Editing a minibinder against a Halobacteriales type 1 glutamine amidotransferase

The starting design is a 69-residue minibinder that rests its first and third helices against a type 1 glutamine amidotransferase from Halobacteriales. All structures and binding effects here are computed predictions, not measurements.

Target: MQGLILATDGLEDSDFSHPYYRLRKAGFDVHVVTPAGEPVTGKHGYEFEADFPFEAHAPEEWTEAYDFAIVPGGDSPEALRPEAPAAADLLRAFDEAGKPIAAICHGLQLLISADVLEGRTVTGYRSLEVDAENAGATWVDEPVVVDDNLVTSRAPEDLPVFMGTFLTEFAGPEAGADWSEPATPPA

Starting binder: MSYYEKIMEAIYNDNEEEAKKAVKEFLEQADDEEIEKMIKFLEHFSKYYFDEDQKEIAAELIDMLEAHQ

In silico complex, binder last:
Amino acid sequence: MQGLILATDGLEDSDFSHPYYRLRKAGFDVHVVTPAGEPVTGKHGYEFEADFPFEAHAPEEWTEAYDFAIVPGGDSPEALRPEAPAAADLLRAFDEAGKPIAAICHGLQLLISADVLEGRTVTGYRSLEVDAENAGATWVDEPVVVDDNLVTSRAPEDLPVFMGTFLTEFAGPEAGADWSEPATPPA
Amino acid sequence: MSYYEKIMEAIYNDNEEEAKKAVKEFLEQADDEEIEKMIKFLEHFSKYYFDEDQKEIAAELIDMLEAHQ
């Protein structure tokens, strides 16, 4: 089973690192997608390698090859909106396929861009409350919120419960049975 | 794989021996600025994200890094 992290420069370093290493410890392959497949620098100066550009596959091909998507916060989600519109298209396709999406902090911005929040209960970075409500969501102020295939959290302090909840909901024996097959990398 | 990546993966896997090995290799080529950055990084993760076993490993790595400065 393998997942994606959607990223560009300016991400919150812990929003990337904690999920990345936590998921790999749990036995998942995790691949990093950036606008051109370039390495990224977090807002605190740590560098992260990338595996693919967004243009490597169409959104549907990403959903066939990968089981879940993770969206770190920081400045990265806002930058991805104009720099890589394909990021929102990818998330929309994952949601349409009923596949897990986990977004923390400003990562919610990409879910707003993907237009997948109508009727959903979410959280995120506190300044996004009105934006999420305008996108049709119900906002709650909780460390982690699960709504069907969506897991959302507010800030780096929530990272332990964010990933703990994601793994319990979607990587447990019952959820893992549907996603336990090794995915073929996208062509 | 960067030394940051090797050290982090070792800590998350509770592999103290690999974490110490990675720090020793890092120290063979790191300058003082890189060492200080690594200390701050480990202190930050220990404060917010590491569990108790990972905190213990991180504390030993920080001791190694500080002793080298």
């Amino acid at each position: 089973m393998q997942g994606l992290i959607l990223a560009t420069d300016g991400l919150e370093d812990s929003d990337f690192s904690h999920p990345y290493y936590r998921l790999r410890k749990a036995g998942f392959d995790v691949h990093v997608v950036t606008p051109a497949g370039e390495p990224v620098t977090g807002k605190h100066g740590y560098e992260f390698e990338a595996d693919f550009p967004f243009e490597a596959h169409a959104p549907e091909e990403w959903t066939e090859a990968y089981d879940f998507a993770i969206v770190p916060g920081g400045d990265s989600p806002e930058a991805l909106r104009p720099e890589a519109p394909a990021a929102a298209d990818l998330l929309r396709a994952f949601d349409e396929a009923g596949k897990p999406i986990a977004a923390i902090c400003h990562g919610l911005q990409l879910l707003i861009s993907a237009d997948v929040l109508e009727g959903r209960t979410v959280t995120g970075y506190r300044s996004l409350e009105v934006d999420a409500e305008n996108a049709g969501a119900t906002w709650v102020d909780e460390p982690v919120v699960v709504d069907d295939n969506l897991v959302t959290s507010r800030a780096p302090e929530d990272l332990p419960v964010f990933m703990g909840t994601f793994l319990t909901e979607f990587a447990g024996p019952e959820a893992g049975a549907d996603w336990s097959e090794p995915a073929t990398p996208p062509a | 794989m960067s030394y940051y990546e090797k050290i982090m993966e070792a800590i998350y896997n509770d592999n103290e021996e690999e974490a110490k090995k990675a720090v020793k290799e890092f120290l063979e080529q790191a300058d003082d600025e890189e060492i200080e950055k690594m200390i701050k990084f480990l202190e930050h993760f220990s404060k917010y994200y590491f569990d108790e076993d990972q905190k213990e490993i991180a504390a030993e790595l920080i001791d190694m890094l500080e002793a080298h400065q």

On binder helix 1, Met8, Glu9 and Tyr12 surround target Tyr21, while Tyr4 hydrogen-bonds to target Ser17. Binder Glu9 and Asp14 form salt bridges with target Arg24 and Lys25, respectively. On helix 3, Lys37 and Phe41 meet target Tyr46, and Phe45 covers target Ser14 and Ser17. Each variant is made from the best design so far, the incumbent.

1. Following Met8Glu + Phe41Leu, the complex is predicted to be far less stable. In the incumbent, Met8 lies against target Tyr21 and Phe41 against target Tyr46. Burying a carboxylate may be costly, but the variant has no reliable pose and neither edit is isolated.

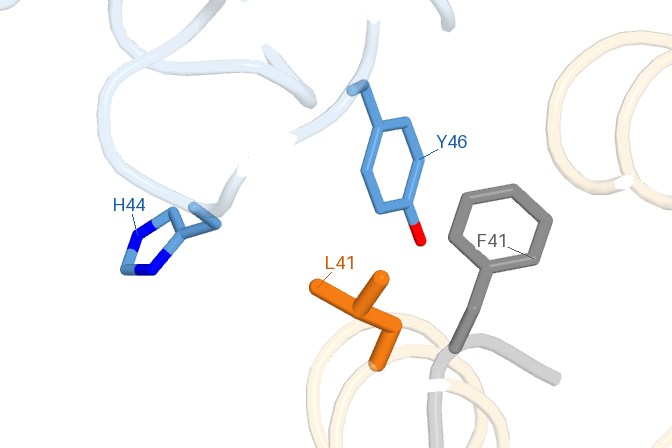
Phe41Leu near target His44 and Tyr46, with the old side chain gray, the new one orange and target residues blue. In every panel, a dashed line is a polar contact in that particular model; the discussion ignores those that don't recur across predictions.

2. Carrying Met8Phe, the binder forms a weaker predicted interaction than the incumbent. A rigid ring may fit against target Tyr21 less readily than flexible methionine, though the new pose is too uncertain to tell.

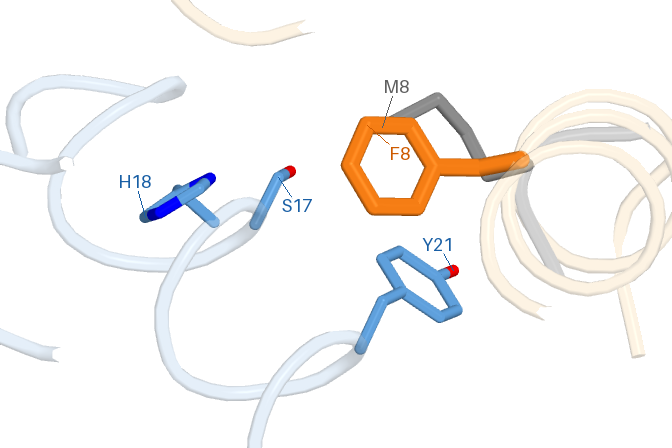
Met8Phe laid onto the earlier pose, near target Ser17, His18 and Tyr21.

3. With Tyr4Val, binding is expected to decrease. The edit removes the side chain that bonds to target Ser17 and touches target Tyr46 and Phe48. Valine may be too short to replace it, but no dependable pose emerges.

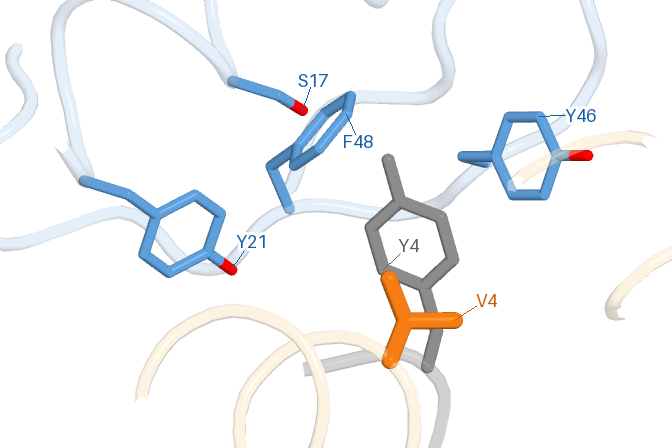
Tyr4Val with target Ser17, Tyr21, Tyr46 and Phe48.

4. Computed for Phe50Asp: tighter binding, making this the incumbent. The loop phenylalanine has no steady partner, whereas aspartate hydrogen-bonds to target His18, forms a salt bridge with target Arg22 and touches target Trp179. These polar pairings probably explain the gain. The pose also shifts: binder His44 meets target His44, and binder Tyr48 reaches target Ser14 and Pro156, while binder Tyr4 and Tyr12 lose their hydrogen bonds to target Ser17 and His18.

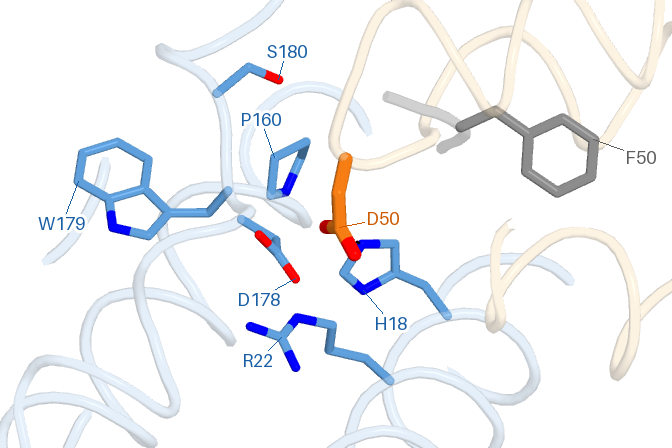
Phe50Asp near target His18, Arg22 and Trp179, with the old binder laid onto the new pose.

5. The Met8Tyr + Tyr48Arg form is predicted to grip the target far less tightly. In the incumbent, Tyr48 lies across target Ser14, Pro156, Glu157 and Leu159. Arginine may suit that partly nonpolar patch poorly, and position 8 again receives a ring. Without a trustworthy pose, both explanations stay tentative.

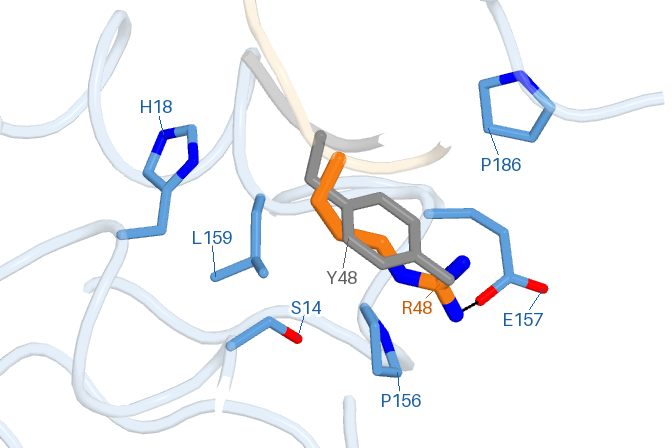
Tyr48Arg with target Ser14, Pro156, Glu157 and Leu159.

6. Following Met8Ile + Tyr48His, the modelled complex is less stable. Branched isoleucine may fit target Tyr21 awkwardly, and histidine offers target Pro156 a smaller ring. The pose is unresolved, and the effects cannot be separated.

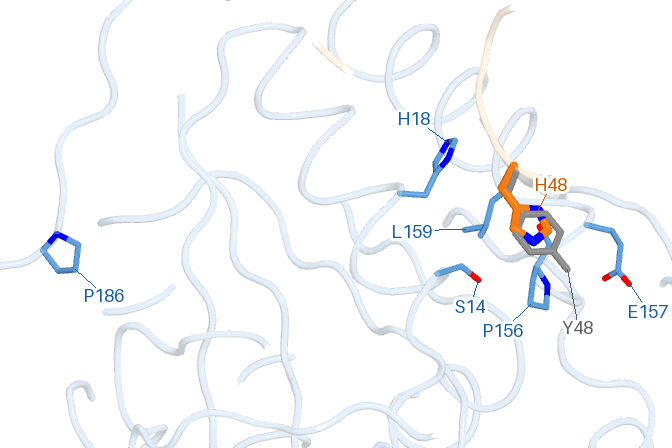
Tyr48His with target Ser14, His18 and Pro156.

7. Carrying Phe41Gln, the binder roughly matches the incumbent in predicted binding, and the edit is not kept. Glutamine only grazes target Gly45 and Tyr46, while binder His44 gains a hydrogen bond to target Glu12. The ring at position 41 appears dispensable.

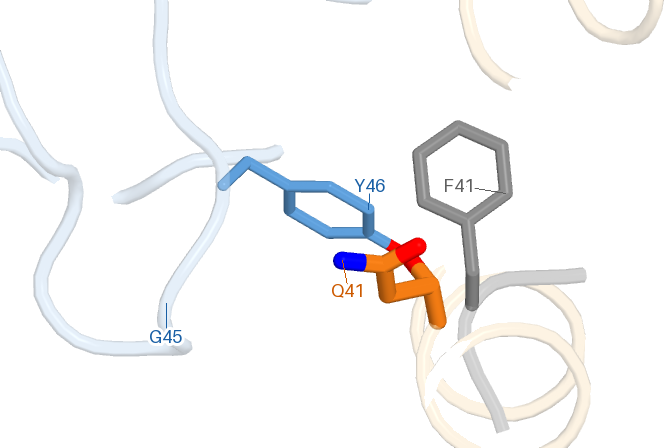
Phe41Gln beside target Gly45 and Tyr46.

8. With Phe45Glu + Asp50Phe, binding is expected to decrease. Position 45 trades contact with target Asp13, Ser14, Ser17 and Tyr46 for a hydrogen bond to Ser14, and the pose moves. Position 50 loses its links to target His18 and Arg22, undoing the earlier gain and plausibly accounting for the decline.

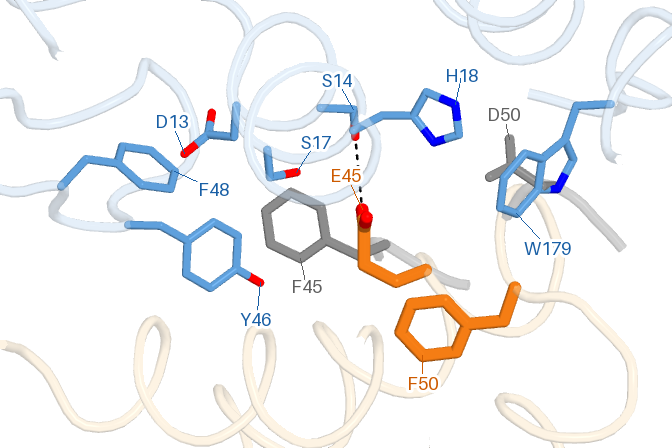
Phe45Glu + Asp50Phe with target Asp13, Ser14, Ser17 and His18.

9. Computed for Met8Ser + Asp50Ser: weaker binding. No reliable pose is available, but serine has neither methionine's nonpolar reach toward target Tyr21 nor aspartate's charge for target Arg22, so either edit could contribute.

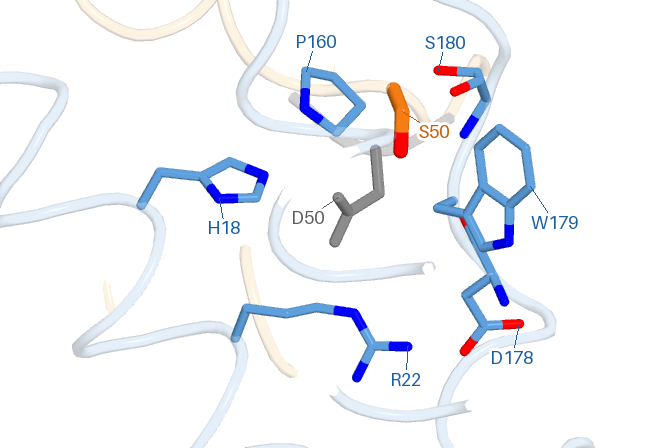
Asp50Ser laid onto the earlier pose, near target His18, Arg22 and Trp179.

10. The Tyr12Thr + Asp50Tyr form is predicted to hold the target less tightly. Threonine retains target Tyr21 and the backbone hydrogen bond to target Lys25, but no longer reaches target His18 or Arg22. Binder Tyr50 finds no lasting partner. Both edits withdraw from the same patch, the likely source of the loss.

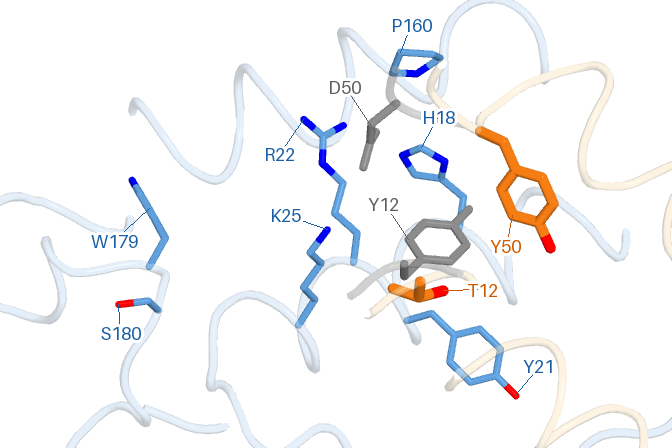
Tyr12Thr + Asp50Tyr with target His18, Tyr21, Arg22 and Lys25.

11. Following Tyr48Trp, the modelled complex is about equally stable, and the incumbent stays. Tryptophan covers the same patch around target Pro156 and extends to target Ala183 and Pro186, but a backbone hydrogen bond to target His18 disappears. The extra surface brings no evident net benefit.

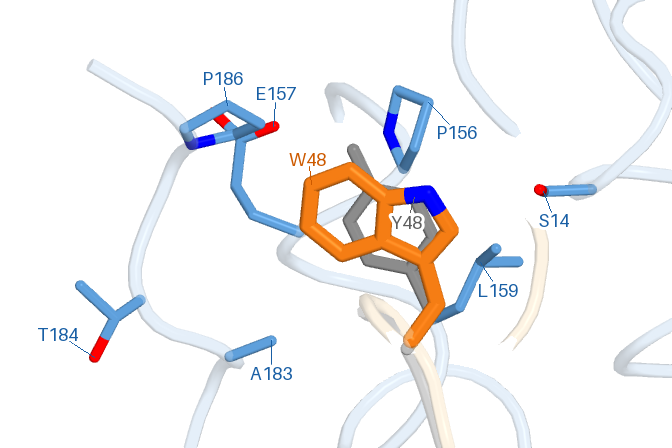
Tyr48Trp with target Pro156, Leu159, Ala183 and Pro186.

12. Carrying Glu5His + Tyr49His, the binder has about the incumbent's predicted affinity, and neither edit is kept. His5 leans on and hydrogen-bonds to target Tyr21, while His49, like the tyrosine before it, only skims the target. The pose shifts, and binder Phe45 and Tyr48 leave target Ser14, perhaps cancelling the gains.

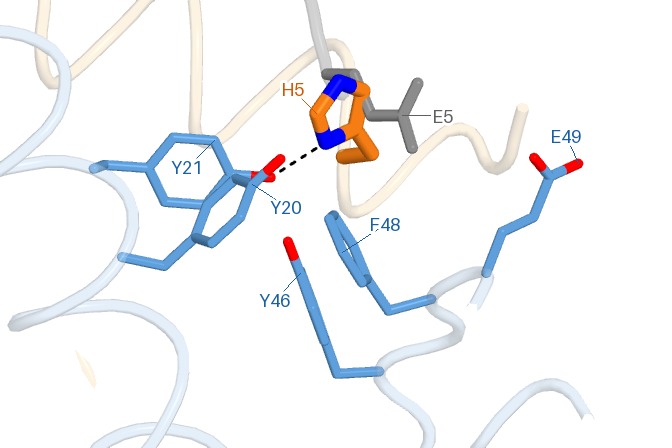
Glu5His near target Tyr20, Tyr21 and Glu49.

13. With Tyr4Gln + Phe41Leu, binding is expected to increase greatly, and this variant becomes the incumbent. Tyr4 has had no steady contact since variant 4, whereas glutamine lies against target Tyr46 and hydrogen-bonds to the backbone of target Glu47. Leu41 keeps target Tyr46 and adds target His44 and Gly45, and binder Met8 and Lys37 also gain contacts on this strand. A closer fit along the strand probably helps, though neither edit can be credited alone.

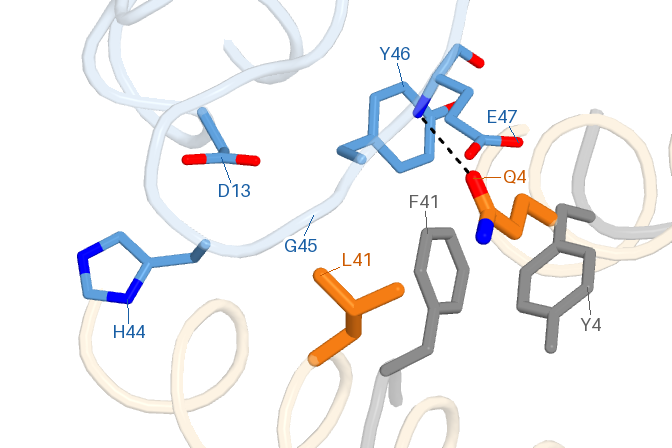
Tyr4Gln + Phe41Leu with target His44, Gly45, Tyr46 and Glu47.

14. Computed for Phe45Arg: much weaker binding. Arginine hydrogen-bonds to target Ser14 and Ser17 but gives up the ring's contacts with target Asp13 and Tyr46. Binder Lys37 also loses target Gly45, and binder Leu41 loses target His44. The long, positive side chain may disturb the neighbouring fit.

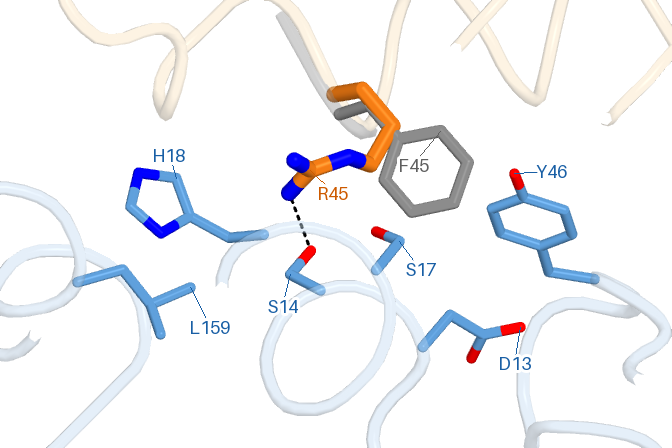
Phe45Arg with target Asp13, Ser14, Ser17 and Tyr46.

15. The Tyr48Glu form is predicted to grip the target far less tightly. Glutamate still touches target Ser14 and Pro156, and exchanges target Glu157 for Leu159. Since tryptophan is tolerated here, the likely costs are the missing broad ring and a negative charge near target Glu157.

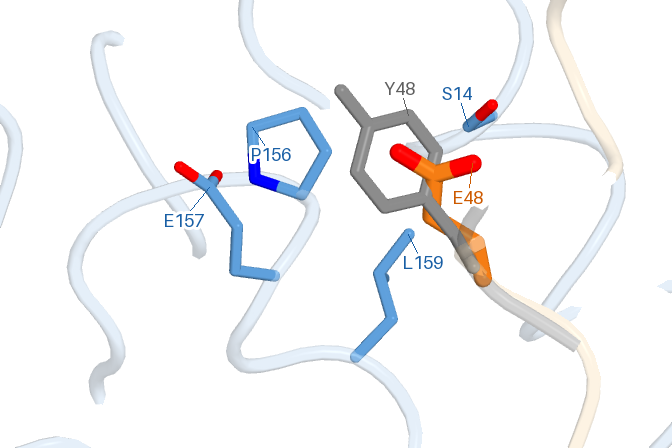
Tyr48Glu with target Ser14, Pro156, Glu157 and Leu159.

16. Following Phe45Glu + Asp51Thr, the modelled complex is more stable, and both edits are kept. Glu45 hydrogen-bonds to target Ser14, including its backbone, and to target Ser17, despite the like charge of target Asp13 nearby. Thr51 merely brushes target Asp178, where aspartate had no steady contact. The new bonds may drive the gain, or removing a negative charge at 51 may help. Unlike variant 8, this design retains Asp50.

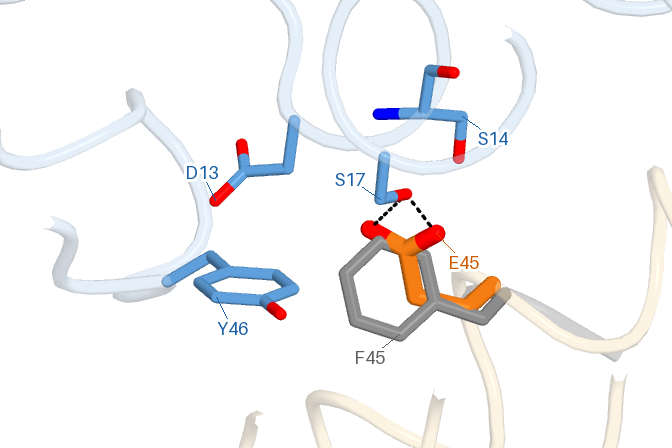
Phe45Glu with target Asp13, Ser14, Ser17 and Tyr46.

The best design overall is variant 16, carrying Tyr4Gln + Phe41Leu + Phe45Glu + Phe50Asp + Asp51Thr. Its interface is modelled with confidence, and its predicted binding is far stronger than that of the starting design.

Final binder: MSYQEKIMEAIYNDNEEEAKKAVKEFLEQADDEEIEKMIKLLEHESKYYDTEDQKEIAAELIDMLEAHQ

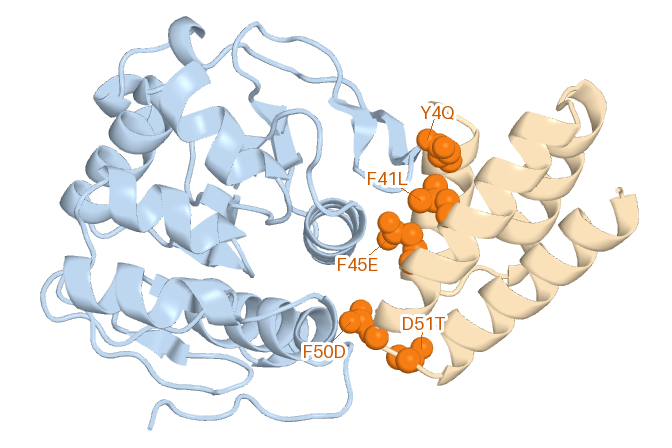
The final complex, with the target pale blue, the binder pale orange and side chains that differ from the start as orange spheres.

The predictions favor a binder that meets the target's basic residues with acids: Asp50 at target Arg22 and His18, alongside the unedited Glu9 and Asp14 at target Arg24 and Lys25. They favor flexible Met8 between target Tyr21 and Tyr46, and a broad aromatic ring, tyrosine or tryptophan, at position 48 against target Pro156. Binder Tyr12 seems worth keeping, though it is never edited alone. Along the target strand from Gly45 to Glu47, they favor a hydrogen-bonding Gln4 together with a nonpolar Leu41. At target Ser14 and Ser17, Glu45 is favored in the company of Asp50 and Thr51.

The predictions argue against losing the acid at binder position 50, and against phenylalanine at 8, valine at 4, arginine at 45 or glutamate at 48. Every variant that replaces Met8 fares worse, although most carry a second edit. New contacts alone are a poor guide, since an edit can add them while loosening the fit elsewhere.